# Fitting a helical minibinder to a Lactobacillaceae transposase

Nonpolar side chains lie among charged and polar groups at this site, so a binder must cover the first without leaving the second short of hydrogen-bond partners. The target is a transposase family protein from Lactobacillaceae, possibly just one domain of it, and the binder is a 91-residue minibinder.

Target sequence: MDDSIKDALGITDTRVTFDEKFKQTHSEEITPKGVAYVWNLKLSYPMNCPNCKKRMNYNGTKTVIHQAIPTGTKLNFFRIRKQKYLCKYCGNTEIAMLKDVTALYSFSLTPDQQEANH

Starting binder: SEEMRNIELGWMLLNEYGGLSSVDAMEALVGKYDKKSGKKLKRMVEAGVSDDEIDKFFDKLIKKFKNDPRARRRFRALRAYVKLYMRLKRQ

Structure prediction before any mutation:
Amino acid sequence: MDDSIKDALGITDTRVTFDEKFKQTHSEEITPKGVAYVWNLKLSYPMNCPNCKKRMNYNGTKTVIHQAIPTGTKLNFFRIRKQKYLCKYCGNTEIAMLKDVTALYSFSLTPDQQEANH
Amino acid sequence: SEEMRNIELGWMLLNEYGGLSSVDAMEALVGKYDKKSGKKLKRMVEAGVSDDEIDKFFDKLIKKFKNDPRARRRFRALRAYVKLYMRLKRQ
């Protein structure tokens, strides 16, 4: 991921990359806040189980959305495909966690929304 | 507000179909439950139909899935997002 683009978007976590699943790094989309750029990002890194200390297996992904800092008058959002993990030894599960997020807002789902989104 | 929560959830549901256009994602999400309805929604959105026609479409869909509370919640959310999408596309 280009460091100047990371700086412009306020991304300090070096493990964040553009998501190869998408043909383009961003798209102009209609969001709840209006028309915005949505940046297609991925967060995945090797993780050891906090209980067993052994390397965890990758176990699918979960997509999350964060509102990013605007660039001029343009709204920006991050669409982040976060790695999920499973420890095959104890069954513990984890999800990749962003470091030092500078985004101003995130969409927090109510329990009702979480159940529907499940 | 309730409307904003619906729009947010609707948009979040479509993000599971990242890589597709918004309209193709709408078709895919509804099509998971009923392929014919998914195709119809895509045609309606592309044609720029009225909010009333969108409401009638989703009312029928929600009634069809009355025994699936999760599907009904998803359809209420998607309805709100589709109306926003069409309103902003008309600008």
């Amino acid at each position: 991921m280009d460091d100047s683009i990371k700086d412009a978007l306020g991304i300090t976590d070096t493990r964040v990359t553009f998501d190869e699943k998408f043909k383009q790094t961003h798209s102009e989309e209609i969001t709840p806040k209006g028309v915005a750029y949505v940046w297609n990002l991925k967060l995945s890194y090797p993780m050891n189980c906090p209980n067993c200390k052994k390397r965890m297996n990758y176990n699918g992904t979960k997509t999350v959305i964060h509102q990013a800092i605007p660039t001029g008058t343009k709204l920006n959002f991050f669409r982040i495909r976060k790695q999920k993990y499973l420890c095959k030894y104890c069954g513990n599960t984890e999800i990749a966690m962003l470091k030092d997020v500078t985004a101003l807002y995130s969409f927090s789902l109510t329990p009702d929304q979480q159940e529907a989104n499940h | 507000s309730e409307e904003m929560r619906n729009i947010e959830l609707g948009w979040m549901l479509l993000n599971e179909y990242g890589g597709l256009s918004s309209v193709d994602a709408m078709e895919a999400l509804v099509g998971k439950y009923d392929k014919k309805s998914g195709k119809k929604l895509k045609r309606m959105v592309e044609a720029g139909v009225s909010d009333d026609e969108i409401d009638k479409f989703f009312d029928k869909l929600i009634k069809k899935f009355k025994n699936d509370p999760r599907a009904r919640r998803r359809f209420r959310a998607l309805r709100a997002y589709v109306k926003l999408y069409m309103r902003l596309k008309r600008q």

Plausible as they may seem, all the structures and binding effects here are computed, not measured.

At the outset, the binder's helix 1 lies across target P32, I65, F77, F107 and L109, while helix 5 runs from the target's C-terminal segment to its I30. Each variant adds mutations to the incumbent, the best design so far, and is compared with it.

## The target's strands and the P32 loop

Predicted affinity following K89W turns out lower. In helix 5, the lysine rests against target I30; tryptophan keeps that contact and reaches target V35, while binder W11 gains a hydrogen bond to target E29. The added contacts do not explain the decline. K89 stays.

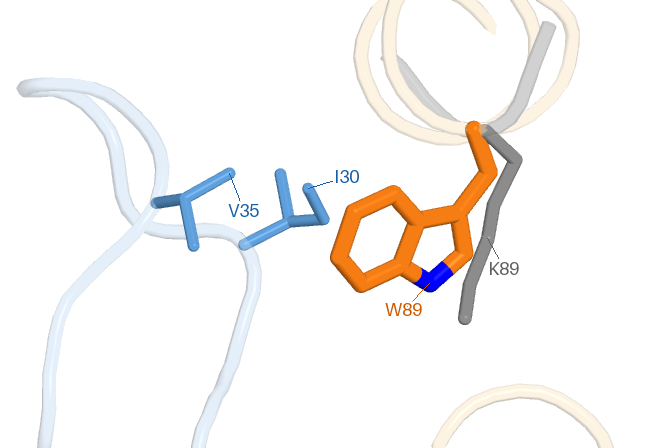
K89W beside target I30 and V35, with the old side chain in gray, the new one in orange and target residues in blue. Dashes in these pictures mark polar contacts in a single prediction; the discussion ignores those that don't recur across predictions.

The combination M12L, R74D and Y81M is probably indistinguishable from the incumbent in affinity. Leucine covers target I65 and L109 as methionine does. Aspartate gives up the arginine's hydrogen bonds to the backbone of target A116 and N117, and M81 trades a hydrogen bond to the target I30 backbone for nonpolar contact. The binder shifts, bringing its L84 onto target P32, so gains may offset losses. None of the mutations is kept.

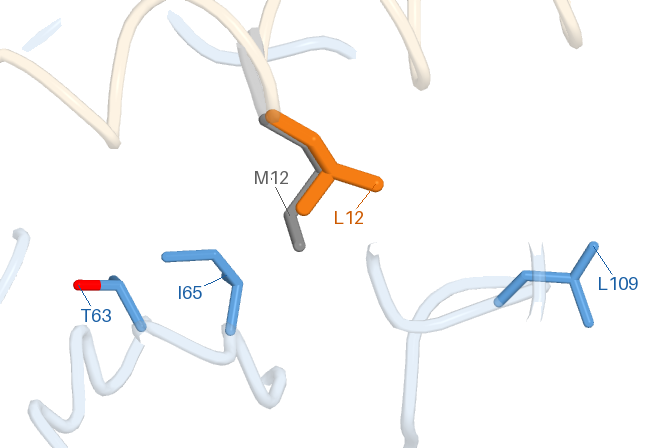
M12L with target T63, I65 and L109.

From what the model says, E8F likely diminishes binding greatly, and it is dropped. The helix 1 glutamate lies against target P32 and F107. Phenylalanine might seem a natural partner for those rings, yet the variant yields no reliable placement on the target, leaving the cause unclear.

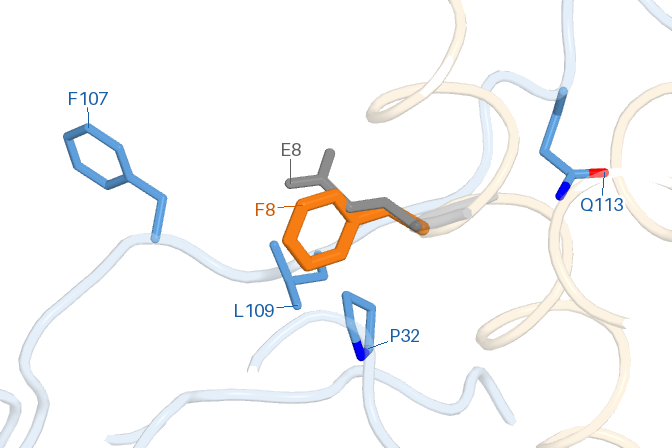
E8F with target P32, F107, L109 and Q113.

Computed affinity following E16Q and L88V turns out higher, and both join the incumbent. E16 in helix 1 only grazes target T63, whereas glutamine hydrogen-bonds to its backbone. An amide can donate a hydrogen bond as a carboxylate cannot, which may explain the gain. However, the smaller V88 also preserves contact with target I30, and binder M4 settles onto target P32, so the credit cannot be divided.

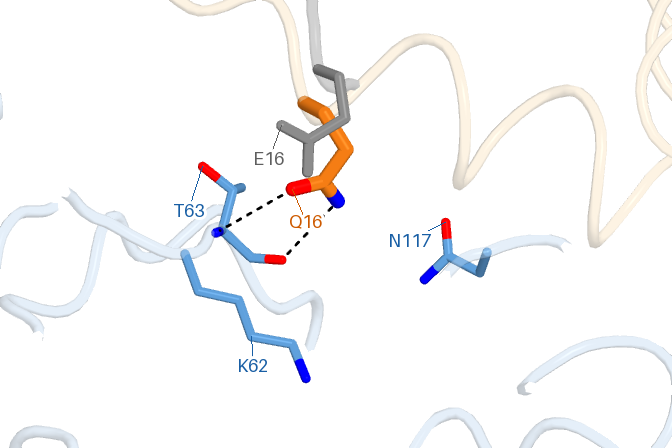
E16Q with target K62, T63 and N117.

## The target's C-terminal segment and its neighbours

With R73Y, Y81I and L84F, all in helix 5, binding is probably looser than the incumbent's. Tyrosine replaces a salt bridge to target D112 with a neutral hydrogen bond, and isoleucine loses the bond to the target I30 backbone. F84 spreads from target I30 onto T31 and P32, but the wider coverage apparently cannot offset the losses. The set is discarded.

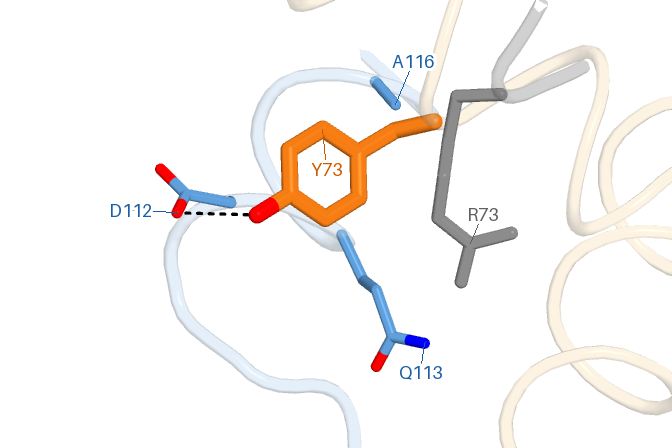
R73Y with target D112, Q113 and A116.

The model suggests that L13S, N15E and R74Q weaken binding sharply, so none is retained. S13 lets go of target N117, and Q74 loses the arginine's bonds to the backbone of target A116 and H118. N15 lies against target I65 and hydrogen-bonds to R79; glutamate, despite its complementary charge, abandons that arginine for target T63. The binder also shifts, making blame hard to assign.

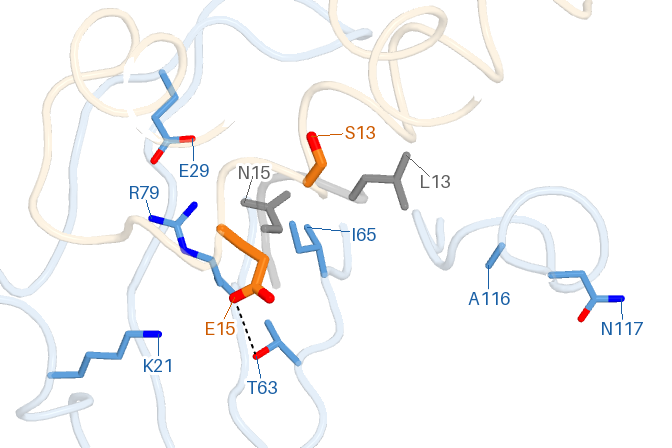
N15E and L13S with nearby target residues, including T63, I65, R79 and N117.

Modelled affinity following M12R and N15G turns out lower. M12 fits among target I65, F107 and L109, while arginine bonds to the I65 backbone and leans on Q113. Glycine has no side chain with which to hold target R79. Exchanging nonpolar cover for a charge and deleting an amide are both plausible costs, and the incumbent stands.

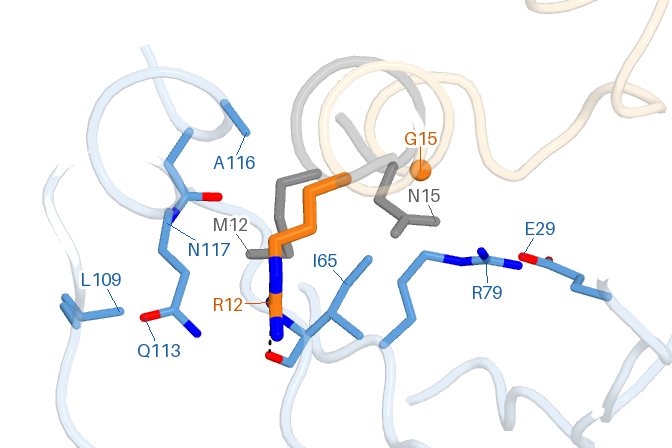
M12R and N15G with nearby target residues, including I65, R79, L109 and Q113.

The variant carrying L9A, R74K and Y85R is probably far looser than the incumbent and is set aside. Alanine loses the leucine's hold on target Q113, A116 and N117. Lysine keeps the charge of R74 but not its backbone hydrogen bonds, and R85 still meets target I30. Weakening both helices' grip on the target's C-terminal segment may be the problem.

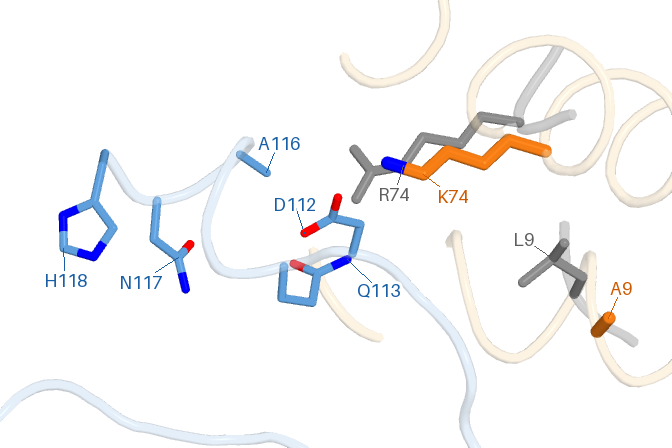
L9A and R74K with target D112, Q113, A116, N117 and H118.

By the model's account, M4Q, L9Y and Y81F likely enhance binding, and all three are carried forward. Position 9 moves from target Q113, A116 and N117 to P111, a proline whose ring suits an aromatic partner. Q4 loosens its contact with target P32, which binder L84 now covers. F81 lacks the hydroxyl to bond with the target I30 backbone and only brushes that stretch. Several contacts vanish, so their quality may matter more than their number, though no mutation is isolated.

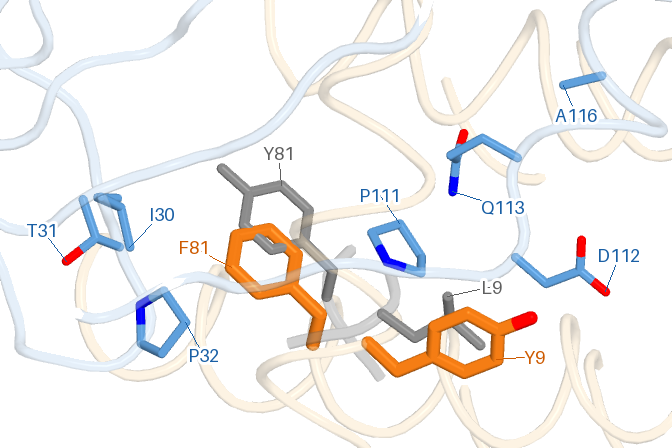
L9Y and Y81F with nearby target residues, including I30, T31, P32 and P111.

## Around target P32 and T63

Predicted affinity following I7W and Y85L turns out much lower. In the incumbent, I7 sits against target P32 and Y85 against target I30. The variant has no dependable binding arrangement, so crowding by tryptophan and lost cover from the smaller leucine are only guesses. Both are rejected.

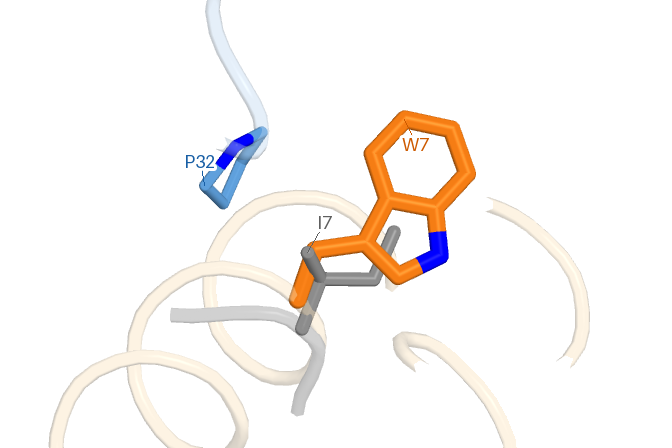
I7W beside target P32.

With E8Y and Q16D, the binder is probably looser than the incumbent, which remains in place. Y8 stays on target P32 and exchanges L109 for F107, so an aromatic ring can fit here. Aspartate, shorter than glutamine and unable to donate a hydrogen bond, loses target T63. This fits a useful role for Q16, although Y8 may share the blame.

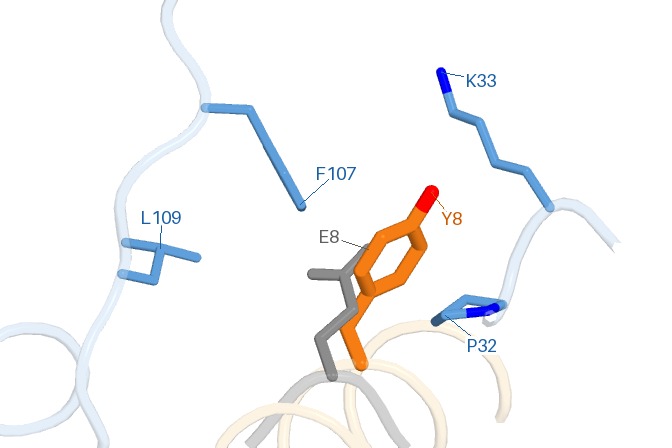
E8Y with target P32, K33, F107 and L109.

According to the model, E8S, N15D and F81Y likely diminish binding severely and are not adopted. Serine shortens the side chain lying on target P32 and L109, aspartate puts a charge where N15 meets target I65 and R79, and tyrosine restores the original residue at 81. No trustworthy complex emerges, so the responsible change is unknown.

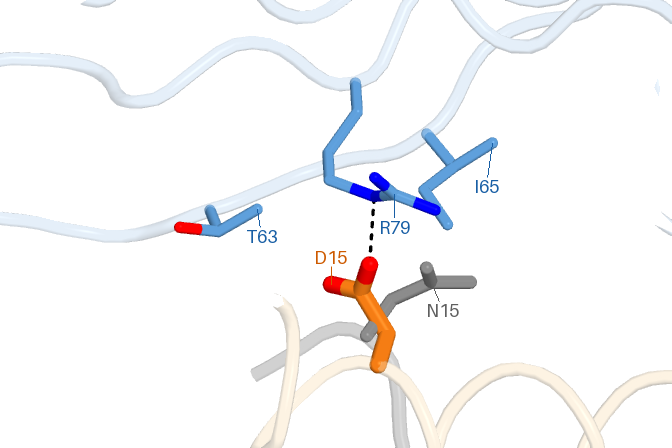
N15D with target T63, I65 and R79.

Computed affinity following Q4M, R70M and L84Q turns out essentially unchanged, and the incumbent is kept. Position 4 skims target P32 with either residue, and M70 gives up only a faint contact with target E115. Q84 swaps nonpolar contact with target P32 for a bond to its backbone, while binder F81 closes onto target T31 and P32. These look like even trades.

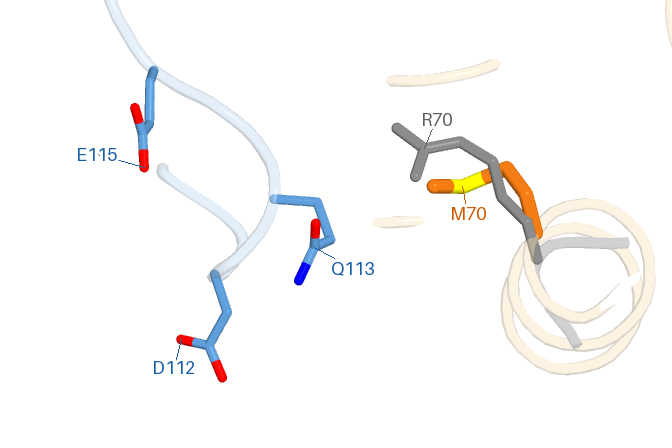
R70M with target D112, Q113 and E115.

## The binder's loop and the target's F22

G18P is probably tighter than the incumbent and is adopted. In the loop after helix 1, glycine scarcely reaches target K21 and F22, whereas proline nestles against both and against target R81. Its compact ring offers nonpolar surface to the phenylalanine and to the long stems of the basic residues, and it may also stiffen the loop. Here the gain belongs to a single mutation.

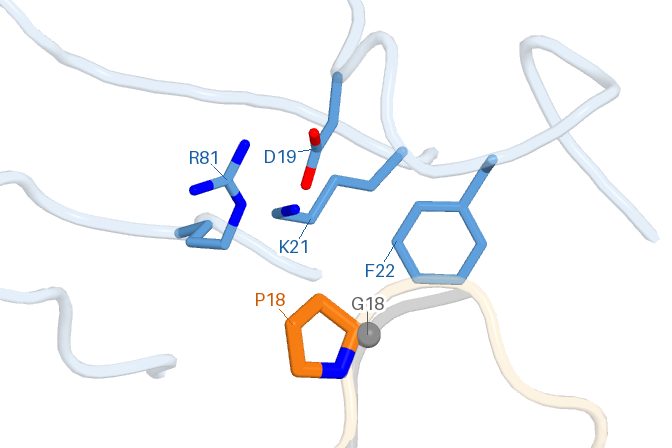
G18P with target D19, K21, F22 and R81.

From what the model says, P18Y with R74H likely diminishes binding, and neither is kept. Tyrosine reaches target K21, F22 and R81 just as proline does, but lacks its backbone constraint. R74 by now forms a salt bridge with target E115, which the shorter, mostly neutral histidine loses. Either change could account for the result.

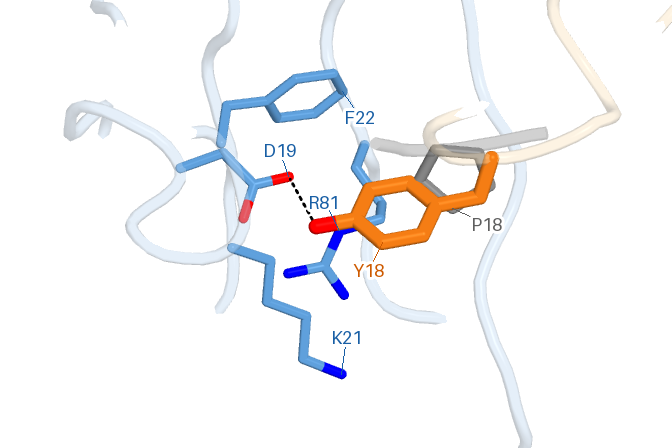
P18Y with target D19, K21, F22 and R81.

Modelled affinity following E2T and G19D turns out lower, so both are dropped. T2 loses only a glancing contact with target H118. The new aspartate hardly meets target F22, but binder P18 slips from target K21 and R81 toward R79, and binder Q16 rests less closely on target T63. Glycine may permit a loop shape that aspartate disfavors.

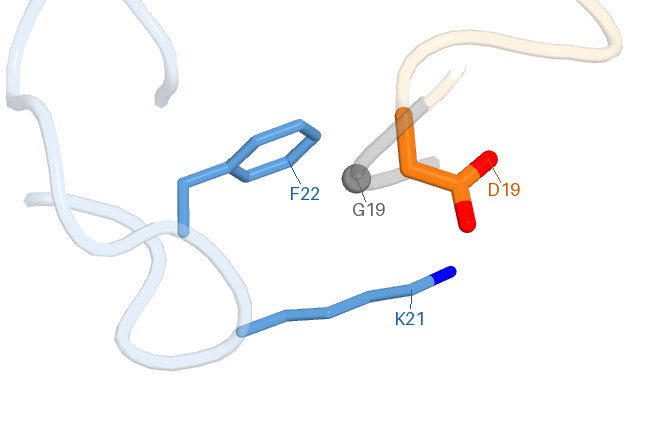
Binder mutation G19D with target K21 and F22.

Y17F, F57I and I62L together are probably indistinguishable from the incumbent in affinity and are not taken up. Position 17 is in the loop and the others are in helix 4; none has a lasting target contact before or after. Binder K89 drifts off target I30 with no evident penalty.

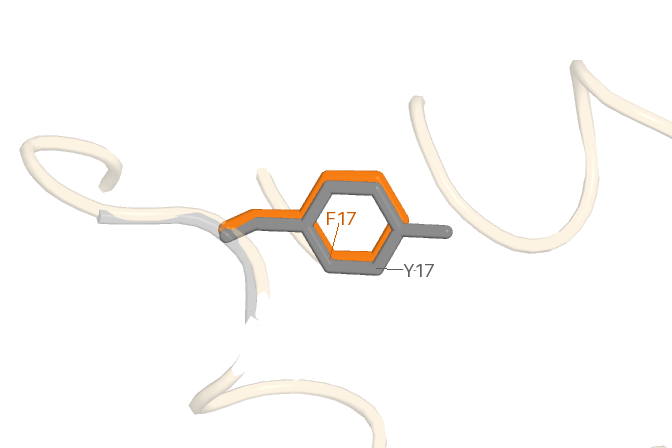
Y17F, with no target residue near enough to be drawn.

## Either side of the target's P32

The model indicates that E2Q, E8W and N15Q likely diminish binding, and the incumbent holds. Q2 leaves its marginal contact with target H118. W8 stays on target P32 and F107, leaves L109 and adds K33 and F77, while Q15 retains the hydrogen bond to target R79. But the binder shifts, separating its Q16 from target T63 and its P18 from target K21. The larger side chains may gain local contact at the expense of the overall fit.

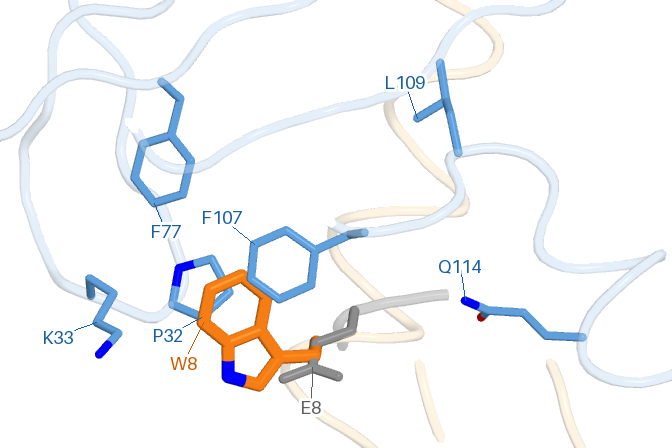
E8W with nearby target residues, including P32, K33, F77 and F107.

Predicted affinity following L84H turns out about the same, so leucine stays. Histidine preserves the contact with target P32 and adds a hydrogen bond to the target T31 backbone, while binder K89 leaves target I30. The new bond may merely repay the cost of taking a polar group out of water.

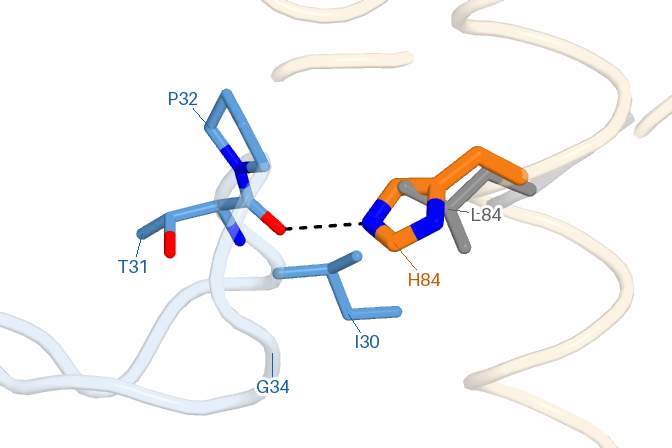
L84H with target I30, T31, P32 and G34.

## What this target asks of a binder

The best design carries M4Q, L9Y, E16Q, G18P, Y81F and L88V. It is predicted to bind far better than the starting design, with a confidently modelled interface.

Final binder: SEEQRNIEYGWMLLNQYPGLSSVDAMEALVGKYDKKSGKKLKRMVEAGVSDDEIDKFFDKLIKKFKNDPRARRRFRALRAFVKLYMRVKRQ

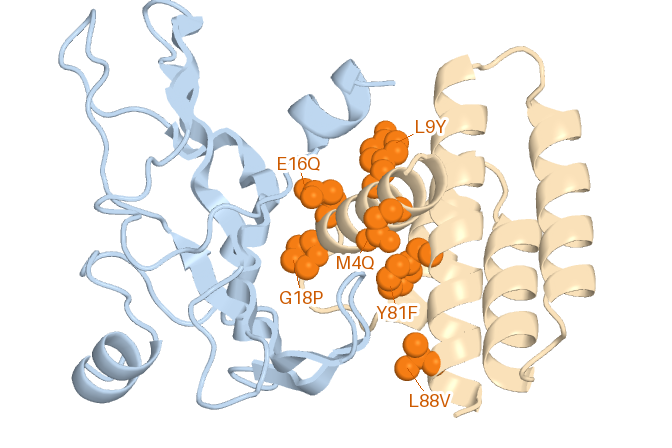
The final complex, with the target in pale blue, the binder in pale orange and side chains that differ from the start as orange spheres.

The predictions favor a largely nonpolar face on helix 1. Binder I7 meets target P32; W11, never varied, spans target T31, P32, I65, F77 and L109; and M12 covers target L109 through P111. Y9 now rests on target Q114 and E115 and hydrogen-bonds to the latter. E8 also lies along this face, and every variant replacing it fares worse, although only E8F is tested alone.

Beside that face, the predictions favor neutral amides: N15 for target R79 and Q16 for the target T63 backbone. In the loop they favor proline at 18, against target K21, F22 and R81, followed by glycine.

In helix 5, the favored design sets R70, R73 and R74 against target E115 and H118, although R70 and R74 are each replaced in a variant without net loss. F81, L84, Y85, V88 and K89 cover target I30 through P32, with position 84 also tolerating glutamine or histidine.

The predictions discourage aromatics at 8, tryptophan at 89 and, less certainly because other mutations accompany them, acids at 15, 16 or 19 and arginine at 12. Above all, they favor preserving the fit of both helices and the loop over enlarging a side chain simply to touch more of the target.